# Side-chain edits in a nanobody directed at a tetratricopeptide repeat protein

The surface that the binder covers is largely helical, a mixture of aromatic, aliphatic and acidic side chains with a short loop among them. It belongs to a bacterial tetratricopeptide repeat protein, possibly represented here by a single domain. The binder is a nanobody of 118 residues, numbered sequentially along the chain rather than by an antibody scheme. All structures and changes in binding are predicted, and none is measured.

Target sequence: MERQDLVLLMEAGYVYMGMGRFDEAREVFEGISVLSPASEIPLVALGTVFFATKQFERAVAFYKKALALKGDSSFARAYLGEALLFKGKKSEGIKELEKASLLDPSGTAGEFARSLMEAVKNGFVPPTKESHA

Starting design: QVQLVETGGGLVQPGGSLKLSCAASGSIAIFEKVGWYRQAPGKQRELVATMFFTGTTFSEDSVKGRFTISRDNAKNTVYLQMNSLKPEDTAVYYCNARGIFDDDEEYWGQGTQVTVSS

Predicted starting complex, target first:
């Protein structure tokens, strides 16, 4: 798939995400992953859909799948770190955020990772989806 | 090319509130990061609050609990709700956005003045 086509299709998925139409976003990103099976980009996006719907275990699985295709993906590591924190795996989450920061010293993924690590240092505790069943 | 336009600044007394708006000429759903920065006279521009694509938000320690960033994707608008304003919050406030596919795709608004004075 040409990069221009990938970007256009990904934008459609992100518009659905922004509308809160998560099932449609997921279908778009799944379709892109079939059309471009070597690209980690739609797998990261699928992870973000599951994260937005509080399915943190599935989000982790998709971020790891993206890292299997591109081990130095700073966004996949940053978002994996976030999802691990929300699963209660603080140590594992911080480890992935540190990797993202090193991979991306000046970009958005690195900035996200450093901001989240600072928040945790200052007492941030992720809200849990369930709590009391 | 996306244009960002801030509105909602003005003069307010200490303890007051303002809500800043940043209207984008394109979809804000495709930005990896949106945020607010401020620059007081004689100081460096500093981060105030950011929201990343996943919805996760961060605020500078000096505004934590008082300022809240939010967005309305249907209106392509980012907001900064500012409560319990203090004289040290006086600054020009800038909207910023960074593209999801290209870290060099960064946009800035022209800023809106916030003045907190008794």
């Amino acid at each position: 798939m040409e990069r221009q086509d990938l970007v256009l299709l990904m934008e459609a998925g992100y518009v659905y995400m922004g509308m809160g139409r998560f099932d449609e976003a997921r279908e778009v990103f799944e379709g892109i992953s079939v059309l471009s099976p070597a690209s980690e980009i739609p797998l990261v996006a699928l992870g973000t859909v599951f994260f937005a719907t509080k399915q943190f275990e599935r989000a982790v699985a998709f971020y790891k799948k993206a890292l299997a295709l591109k081990g130095d993906s700073s966004f996949a590591r940053a978002y994996l770190g976030e999802a691990l924190l929300f699963k209660g795996k603080k140590s594992e989450g911080i480890k992935e955020l540190e990797k993202a920061s090193l991979l991306d010293p000046s970009g958005t993924a690195g900035e996200f990772a450093r901001s989240l690590m600072e928040a945790v240092k200052n007492g941030f505790v992720p809200p849990t989806k369930e709590s009391h069943a | 090319q996306v244009q960002l336009v801030e509105t909602g600044g003005g003069l307010v007394q200490p303890g007051g509130s303002l809500k800043l708006s940043c209207a984008a000429s394109g979809s804000i759903a495709i930005f990896e990061k949106v945020g607010w920065y401020r620059q007081a006279p004689g100081k460096q521009r500093e981060l105030v609050a950011t929201m990343f694509f996943t919805g996760t938000t961060f605020s500078e320690d000096s505004v934590k609990g008082r300022f809240t960033i939010s967005r309305d994707n249907a209106k392509n608008t980012v907001y900064l709700q500012m409560n319990s304003l203090k004289p040290e919050d006086t600054a020009v406030y800038y909207c910023n956005a960074r593209g999801i596919f290209d870290d060099d795709e960064e946009y800035w608004g022209q800023g809106t003045q916030v003045t907190v004075s008794s």

In the starting complex, CDR1 meets the target's Glu11, Phe75, Tyr79, Thr108 and Glu111. CDR2 stretches from the target's Tyr14 to its Phe112, Ser115 and Leu116, while CDR3 reaches the helix bearing Val7, Met10 and Tyr14 and the region around the loop residue Gly107. Each trial edits the running best, initially the starting design, and is compared with it.

## Trial 1: Asp103Glu

Binding to the target under Asp103Glu is predicted to improve. In CDR3, Asp103 touches the target's Gly107 and hydrogen-bonds to its Thr108. Glutamate, one methylene longer, keeps that bond, adds one to the Thr108 backbone and rests against the same residue. This closer engagement may explain the gain, although both acids lie near the like charge of the target's Asp104. The edit is carried forward.

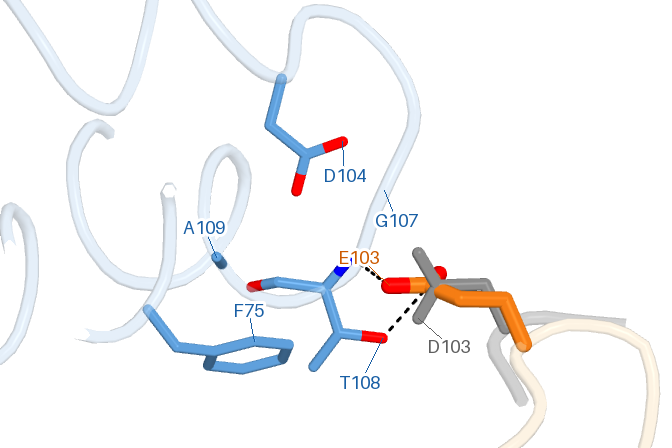
Asp103Glu near the target's Phe75, Asp104, Gly107 and Thr108, with the old side chain gray, the new one orange and target residues blue. The close-ups each come from a single predicted structure, whose polar contacts are dashed; the description keeps to bonds found in a majority of the models.

## Trial 2: Ile30Thr

The prediction is that Ile30Thr may render the binder less potent at binding the target than the running best. Both side chains at this CDR1 position lie against the target's Glu11, so the contacts alone do not explain the decline. The polar hydroxyl of threonine may be a poor partner for the aliphatic stem of the glutamate. Ile30 stays.

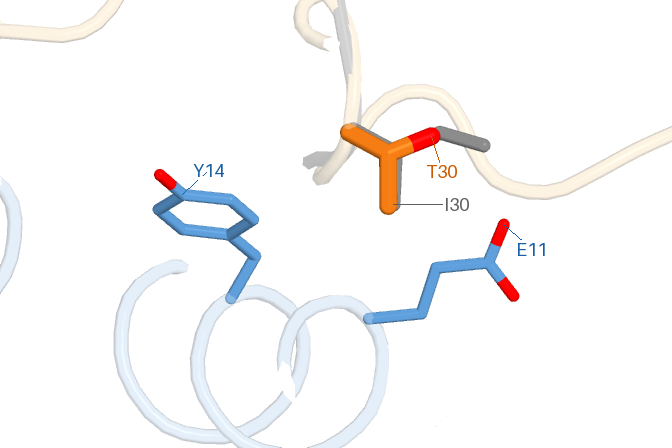
Ile30Thr beside the target's Glu11 and Tyr14.

## Trial 3: Phe58Val

Per the model, Phe58Val probably impairs recognition of the target severely. The CDR2 ring of Phe58 covers the target's Phe112, Ser115 and Leu116, whereas the valine variant cannot be placed reliably on the target. Valine is nonpolar but presumably too short to span this stretch of helix. The edit is dropped.

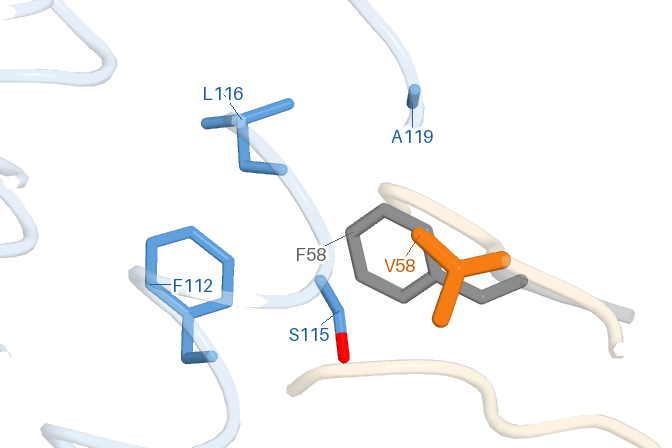
Phe58Val with the target's Phe112, Ser115, Leu116 and Ala119.

## Trial 4: Asp104Ser

Under Asp104Ser, binding to the target is predicted to improve. This is the binder's own Asp104, in CDR3, and neither it nor the serine touches the target consistently. Contacts therefore offer no explanation, though removing a charge from an acidic loop that faces a partly acidic surface may help. Ser104 joins the running best.

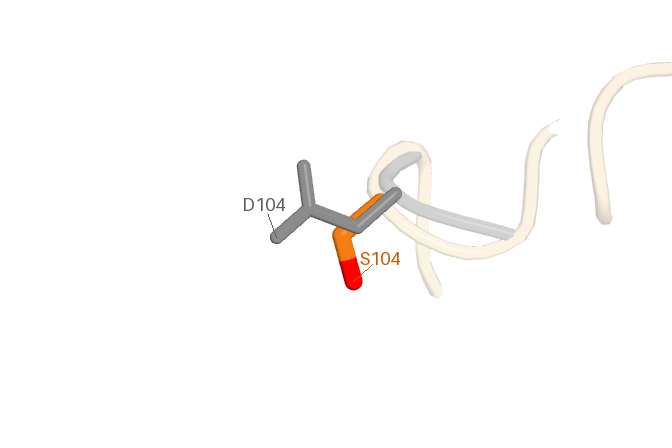
The binder's Asp104Ser, with no target residue near enough to be drawn.

## Trial 5: Ile30Val

Ile30Val is predicted to leave the binder about as potent at binding the target as the running best. Valine rests on the target's Glu11 just as isoleucine does. Since valine and threonine are similar in shape, the comparison suggests that nonpolar character matters more here than the extra carbon of isoleucine. Ile30 is retained.

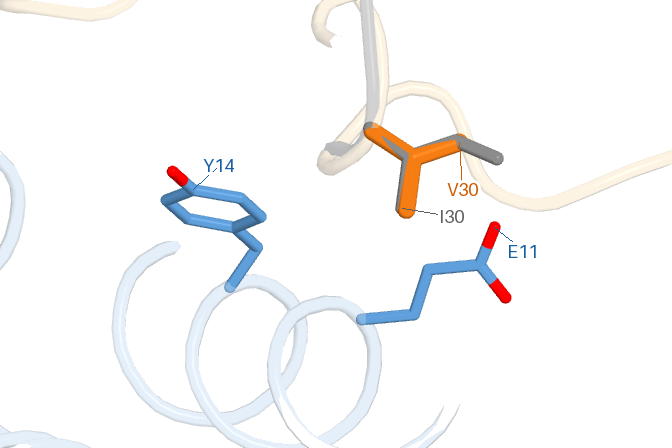
Ile30Val beside the target's Glu11 and Tyr14.

## Trial 6: Glu103Gly

Per the model, Glu103Gly probably weakens recognition of the target greatly. Glu103 lies against the target's Gly107 and Thr108 and hydrogen-bonds to both the side chain and backbone of the latter. With glycine, the complex has no dependable predicted arrangement. The loss of the carboxylate, perhaps with added flexibility in CDR3, is a likely cause. Glu103 stays.

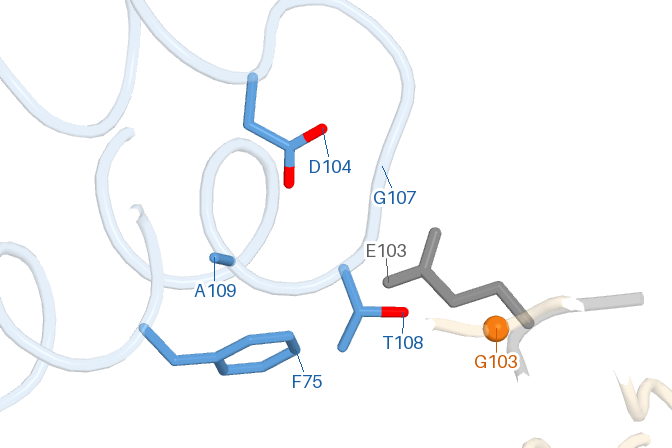
Glu103Gly near the target's Phe75, Asp104, Gly107 and Thr108.

## Trial 7: Phe58Glu

Binding to the target under Phe58Glu is predicted to be badly impaired. The ring that covers the target's Phe112, Ser115 and Leu116 gives way to a carboxylate, and the position of the binder becomes uncertain. Burying a charge against a mostly nonpolar patch would be costly, in addition to the loss of aromatic packing. The edit is discarded.

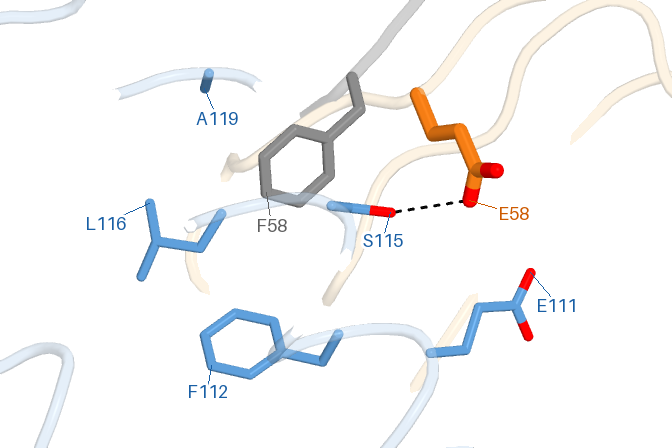
Phe58Glu with the target's Glu111, Phe112, Ser115 and Leu116.

## Trial 8: Phe52His/Phe58Trp

By prediction, Phe52His/Phe58Trp may render the binder far less potent at binding the target than the running best. Phe52 in CDR2 ordinarily meets the target's Thr108, Glu111 and Phe112, and Phe58 shares Phe112 with it. The double variant yields no trustworthy complex. Histidine is more polar than phenylalanine and tryptophan is bulkier, but the effects cannot be separated. Neither edit is kept.

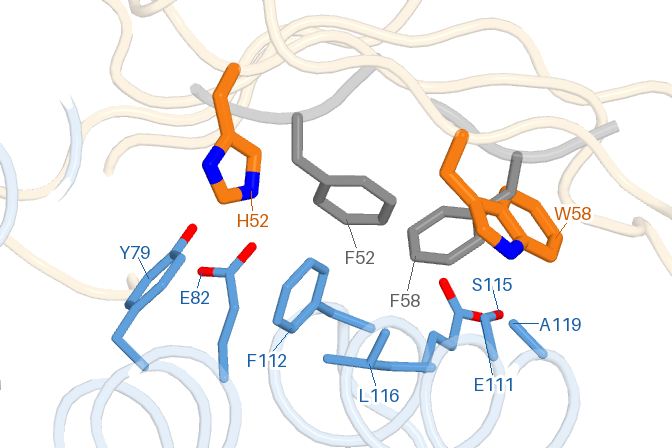
Phe52His/Phe58Trp among the target's Tyr79, Glu82, Glu111, Phe112, Ser115 and Leu116.

## Trial 9: Phe58Thr

Per the model, Phe58Thr probably impairs recognition of the target sharply. No reliable placement emerges in which to trace the former contacts with the target's Phe112, Ser115 and Leu116. Threonine could in principle hydrogen-bond to the serine, but like valine it seems too small to replace the ring. Phe58 remains.

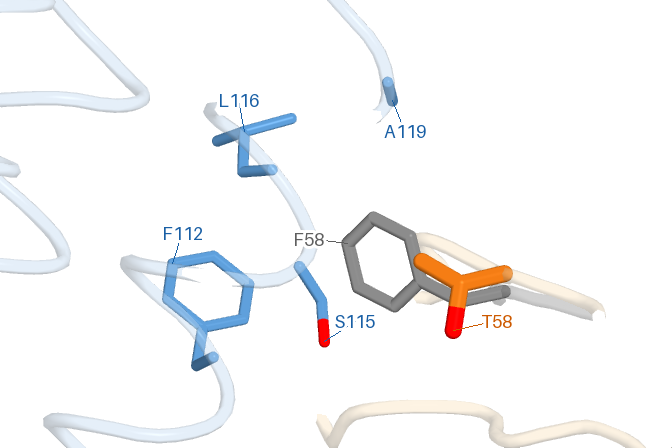
Phe58Thr with the target's Phe112, Ser115, Leu116 and Ala119.

## Trial 10: Glu103Arg

Predicted binding to the target under Glu103Arg is heavily impaired, and the variant has no well-defined position on the target. Reversing the charge might be expected to suit the target's nearby Asp104. Arginine, however, is bulky and donates hydrogen bonds, so it probably cannot replace a carboxylate that accepts them from the target's Thr108. The running best is unchanged.

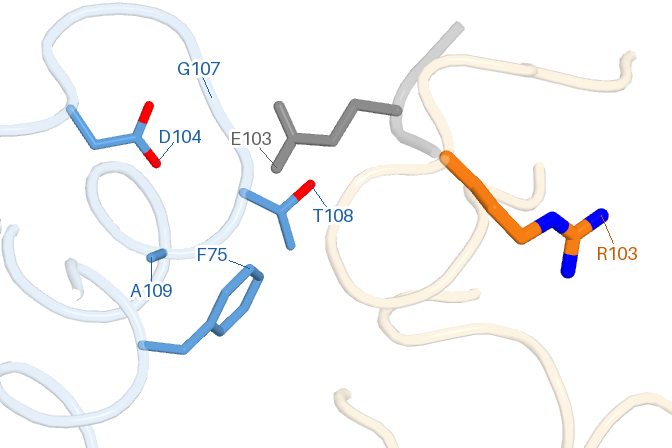
Glu103Arg, laid onto the earlier design's pose, near the target's Phe75, Asp104, Gly107 and Thr108.

## Trial 11: Phe52Tyr

Phe52Tyr is expected to leave the binder roughly as potent at binding the target as the running best. Tyrosine keeps the contacts with the target's Thr108 and Phe112 but not that with Glu111. The binder's Lys33 also ceases to pack against Glu111, while its Thr54 gains the target's Phe51. The hydroxyl appears to be accommodated without net benefit, and Phe52 stays.

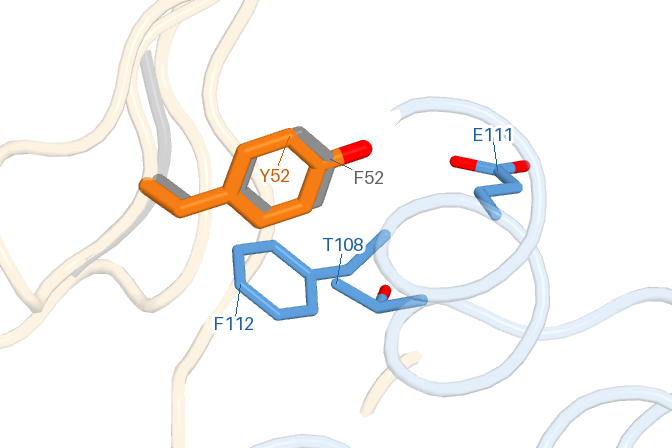
Phe52Tyr with the target's Thr108, Glu111 and Phe112.

## Trial 12: Lys33Asn

Per the model, Lys33Asn probably damages recognition of the target severely. Lys33 in CDR1 lies along the target's Glu111 and forms a salt bridge with it, whereas the asparagine variant cannot be positioned with any certainty. A short, neutral amide has neither the reach nor the charge for that pairing, which plausibly anchors the loop. The edit is rejected.

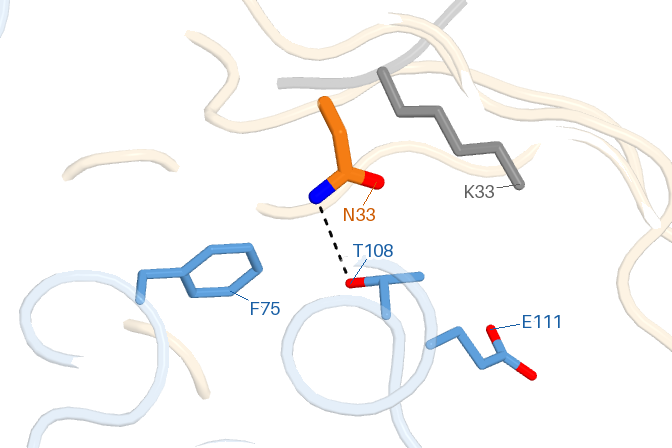
Lys33Asn near the target's Phe75, Thr108 and Glu111.

## Trial 13: Phe58Gln

Binding to the target under Phe58Gln is computed to be greatly impaired. Again no dependable complex forms once the ring is taken from the target's Phe112, Ser115 and Leu116. Glutamine resembles glutamate without its charge, so the earlier loss is unlikely to reflect charge alone, and the missing nonpolar surface is the simpler explanation. Phe58 is kept.

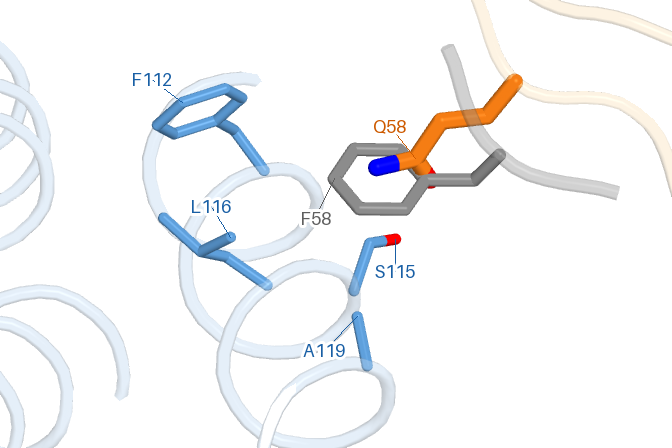
Phe58Gln with the target's Phe112, Ser115, Leu116 and Ala119.

## Trial 14: Glu32Gln

In the prediction, Glu32Gln may render the binder more potent at binding the target than the running best. Both CDR1 residues touch the target's Phe75 and Thr108 and hydrogen-bond to its Tyr79. Elsewhere, the binder's Ala29 gains the target's Val15, and the binder's Arg98 loses a hydrogen bond to Thr108. With local contacts unchanged, the gain may arise because a neutral amide is easier to bury beside aromatic rings. Gln32 is carried forward.

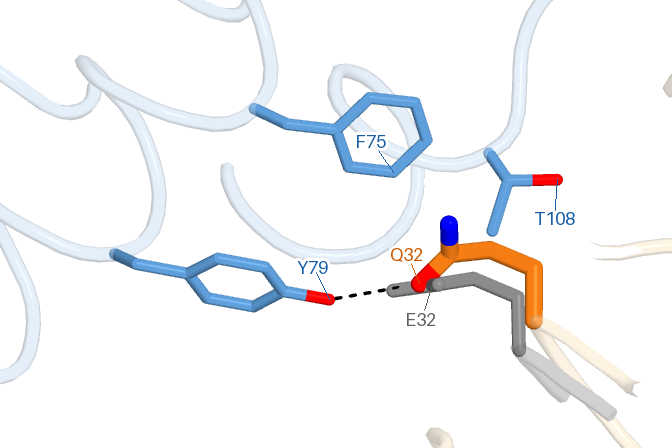
Glu32Gln with the target's Phe75, Tyr79 and Thr108.

## Trial 15: Phe58Gln/Ile100Val

Per the model, Phe58Gln/Ile100Val probably impairs recognition of the target greatly. Gln58 touches and hydrogen-bonds to the target's Ser115 but leaves Phe112 and Leu116, while Val100 in CDR3 keeps the isoleucine's contact with the target's Tyr14. Other contacts shift, with the binder's Thr54, for example, exchanging the target's Thr48 for Glu82. Because Phe58Gln alone also causes a large predicted loss, it is the likelier cause, and the effect of Val100 is unresolved. Both edits are dropped.

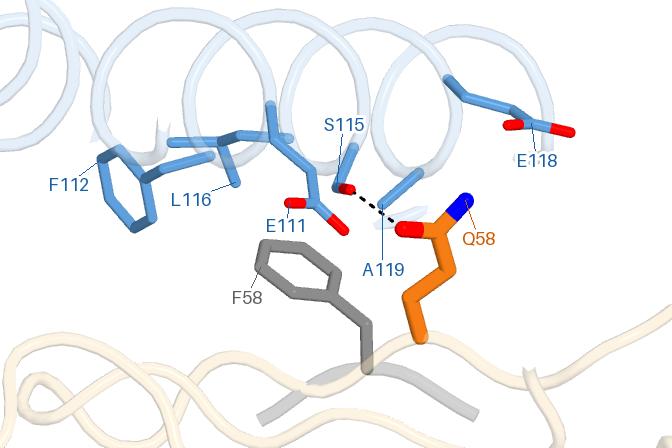
Phe58Gln with the target's Glu111, Phe112, Ser115, Leu116 and Glu118.

## Trial 16: Phe53Ile

Binding to the target under Phe53Ile is predicted to be enhanced. In the running best, Phe53 of CDR2 meets the target's Tyr14, Thr48 and Tyr79, and isoleucine retains only Tyr14. The binder's Phe58 gains the target's Ala119, while its Ala29 and Thr54 lose the target's Val15 and Thr48, respectively. These contacts do not readily explain the improvement, although a smaller side chain may let CDR2 settle more comfortably. Ile53 enters the running best.

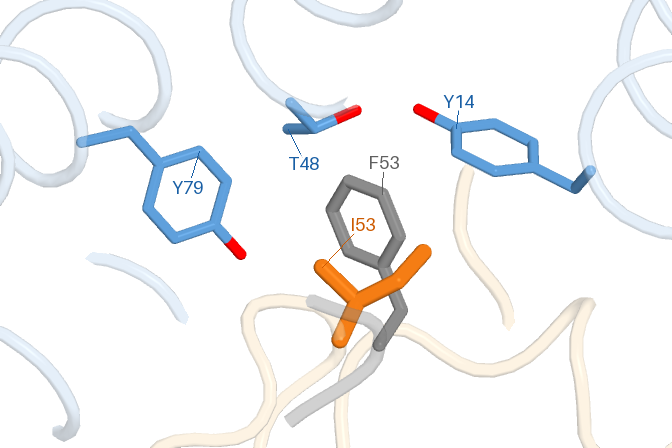
Phe53Ile with the target's Tyr14, Thr48 and Tyr79.

## Trial 17: Glu103Asp

Glu103Asp is predicted to leave the binder about as potent at binding the target as the running best. Aspartate gives up the packing and hydrogen bonds at the target's Thr108 and forms a salt bridge with its Arg3, while the binder's Gln32 comes to rest against the target's Tyr79. These changes may offset one another, and the advantage of glutamate seen in the first trial appears to depend on the surrounding sequence. Glu103 is retained.

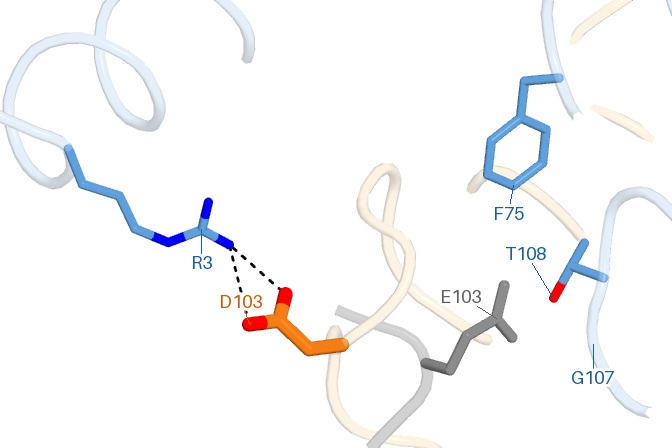
Glu103Asp near the target's Arg3, Phe75, Gly107 and Thr108.

## Trial 18: Lys33Arg/Ile100Leu

Per the model, Lys33Arg/Ile100Leu probably enhances recognition of the target. Arg33 preserves the packing and salt bridge with the target's Glu111 and also reaches Thr108. Leu100 keeps the target's Tyr14 and adds Met10 and Glu11, although the binder's Phe58 loses contact with the target's Phe112. Each edit conserves the chemistry of its position while covering more surface, but neither can be credited alone. Both are carried forward.

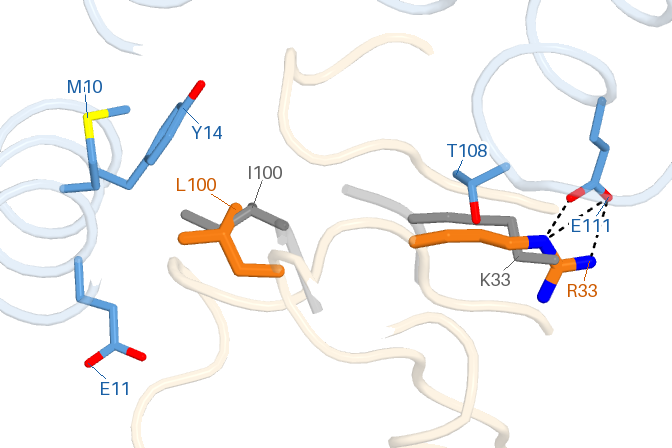
Lys33Arg/Ile100Leu with the target's Met10, Glu11, Tyr14, Thr108 and Glu111.

## The resulting design

The best design overall carries Glu32Gln/Lys33Arg/Phe53Ile/Ile100Leu/Asp103Glu/Asp104Ser. It is predicted to bind far better than the starting design, and its interface is modelled with confidence.

Final sequence: QVQLVETGGGLVQPGGSLKLSCAASGSIAIFQRVGWYRQAPGKQRELVATMFITGTTFSEDSVKGRFTISRDNAKNTVYLQMNSLKPEDTAVYYCNARGLFDESEEYWGQGTQVTVSS

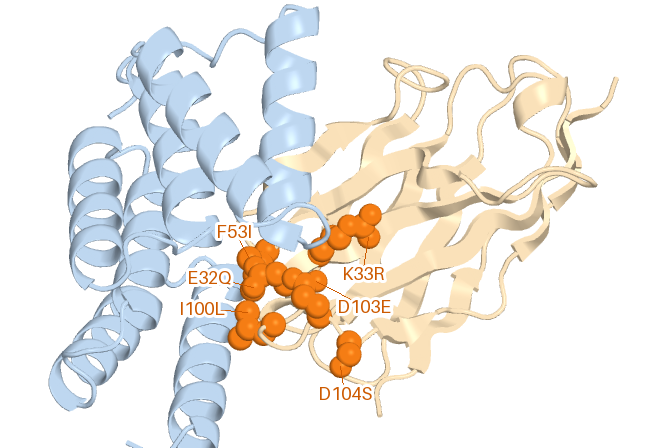
The whole final complex, with the target pale blue, the binder pale orange and the side chains that differ from the start as orange spheres.

## What the target asks of a binder

The predictions favor an interface anchored by binder positions 33, 58 and 103. Position 33 calls for a long, positively charged side chain to pair with the target's Glu111. Position 58 is best left as phenylalanine, lying over the target's Ser115 and Leu116. Position 103 calls for an acid, either glutamate bonding to the target's Thr108 or, in the later background, aspartate pairing with its Arg3.

Around these anchors, the predictions favor phenylalanine or tyrosine at binder position 52, against the target's Phe112, and aliphatic residues facing the helix that bears Glu11 and Tyr14: isoleucine or valine at 30, isoleucine at 53 and leucine at 100, the last tested only with Arg33. Neutral glutamine and serine are preferred to the original acids at binder positions 32 and 104. The binder's Thr54, Thr56, Asn73 and Phe101 also touch the target, but their preferences are untested.

The predictions weigh most heavily against small, polar or acidic replacements at binder position 58, asparagine at 33, glycine or arginine at 103, and His52 combined with Trp58, and less heavily against threonine at 30.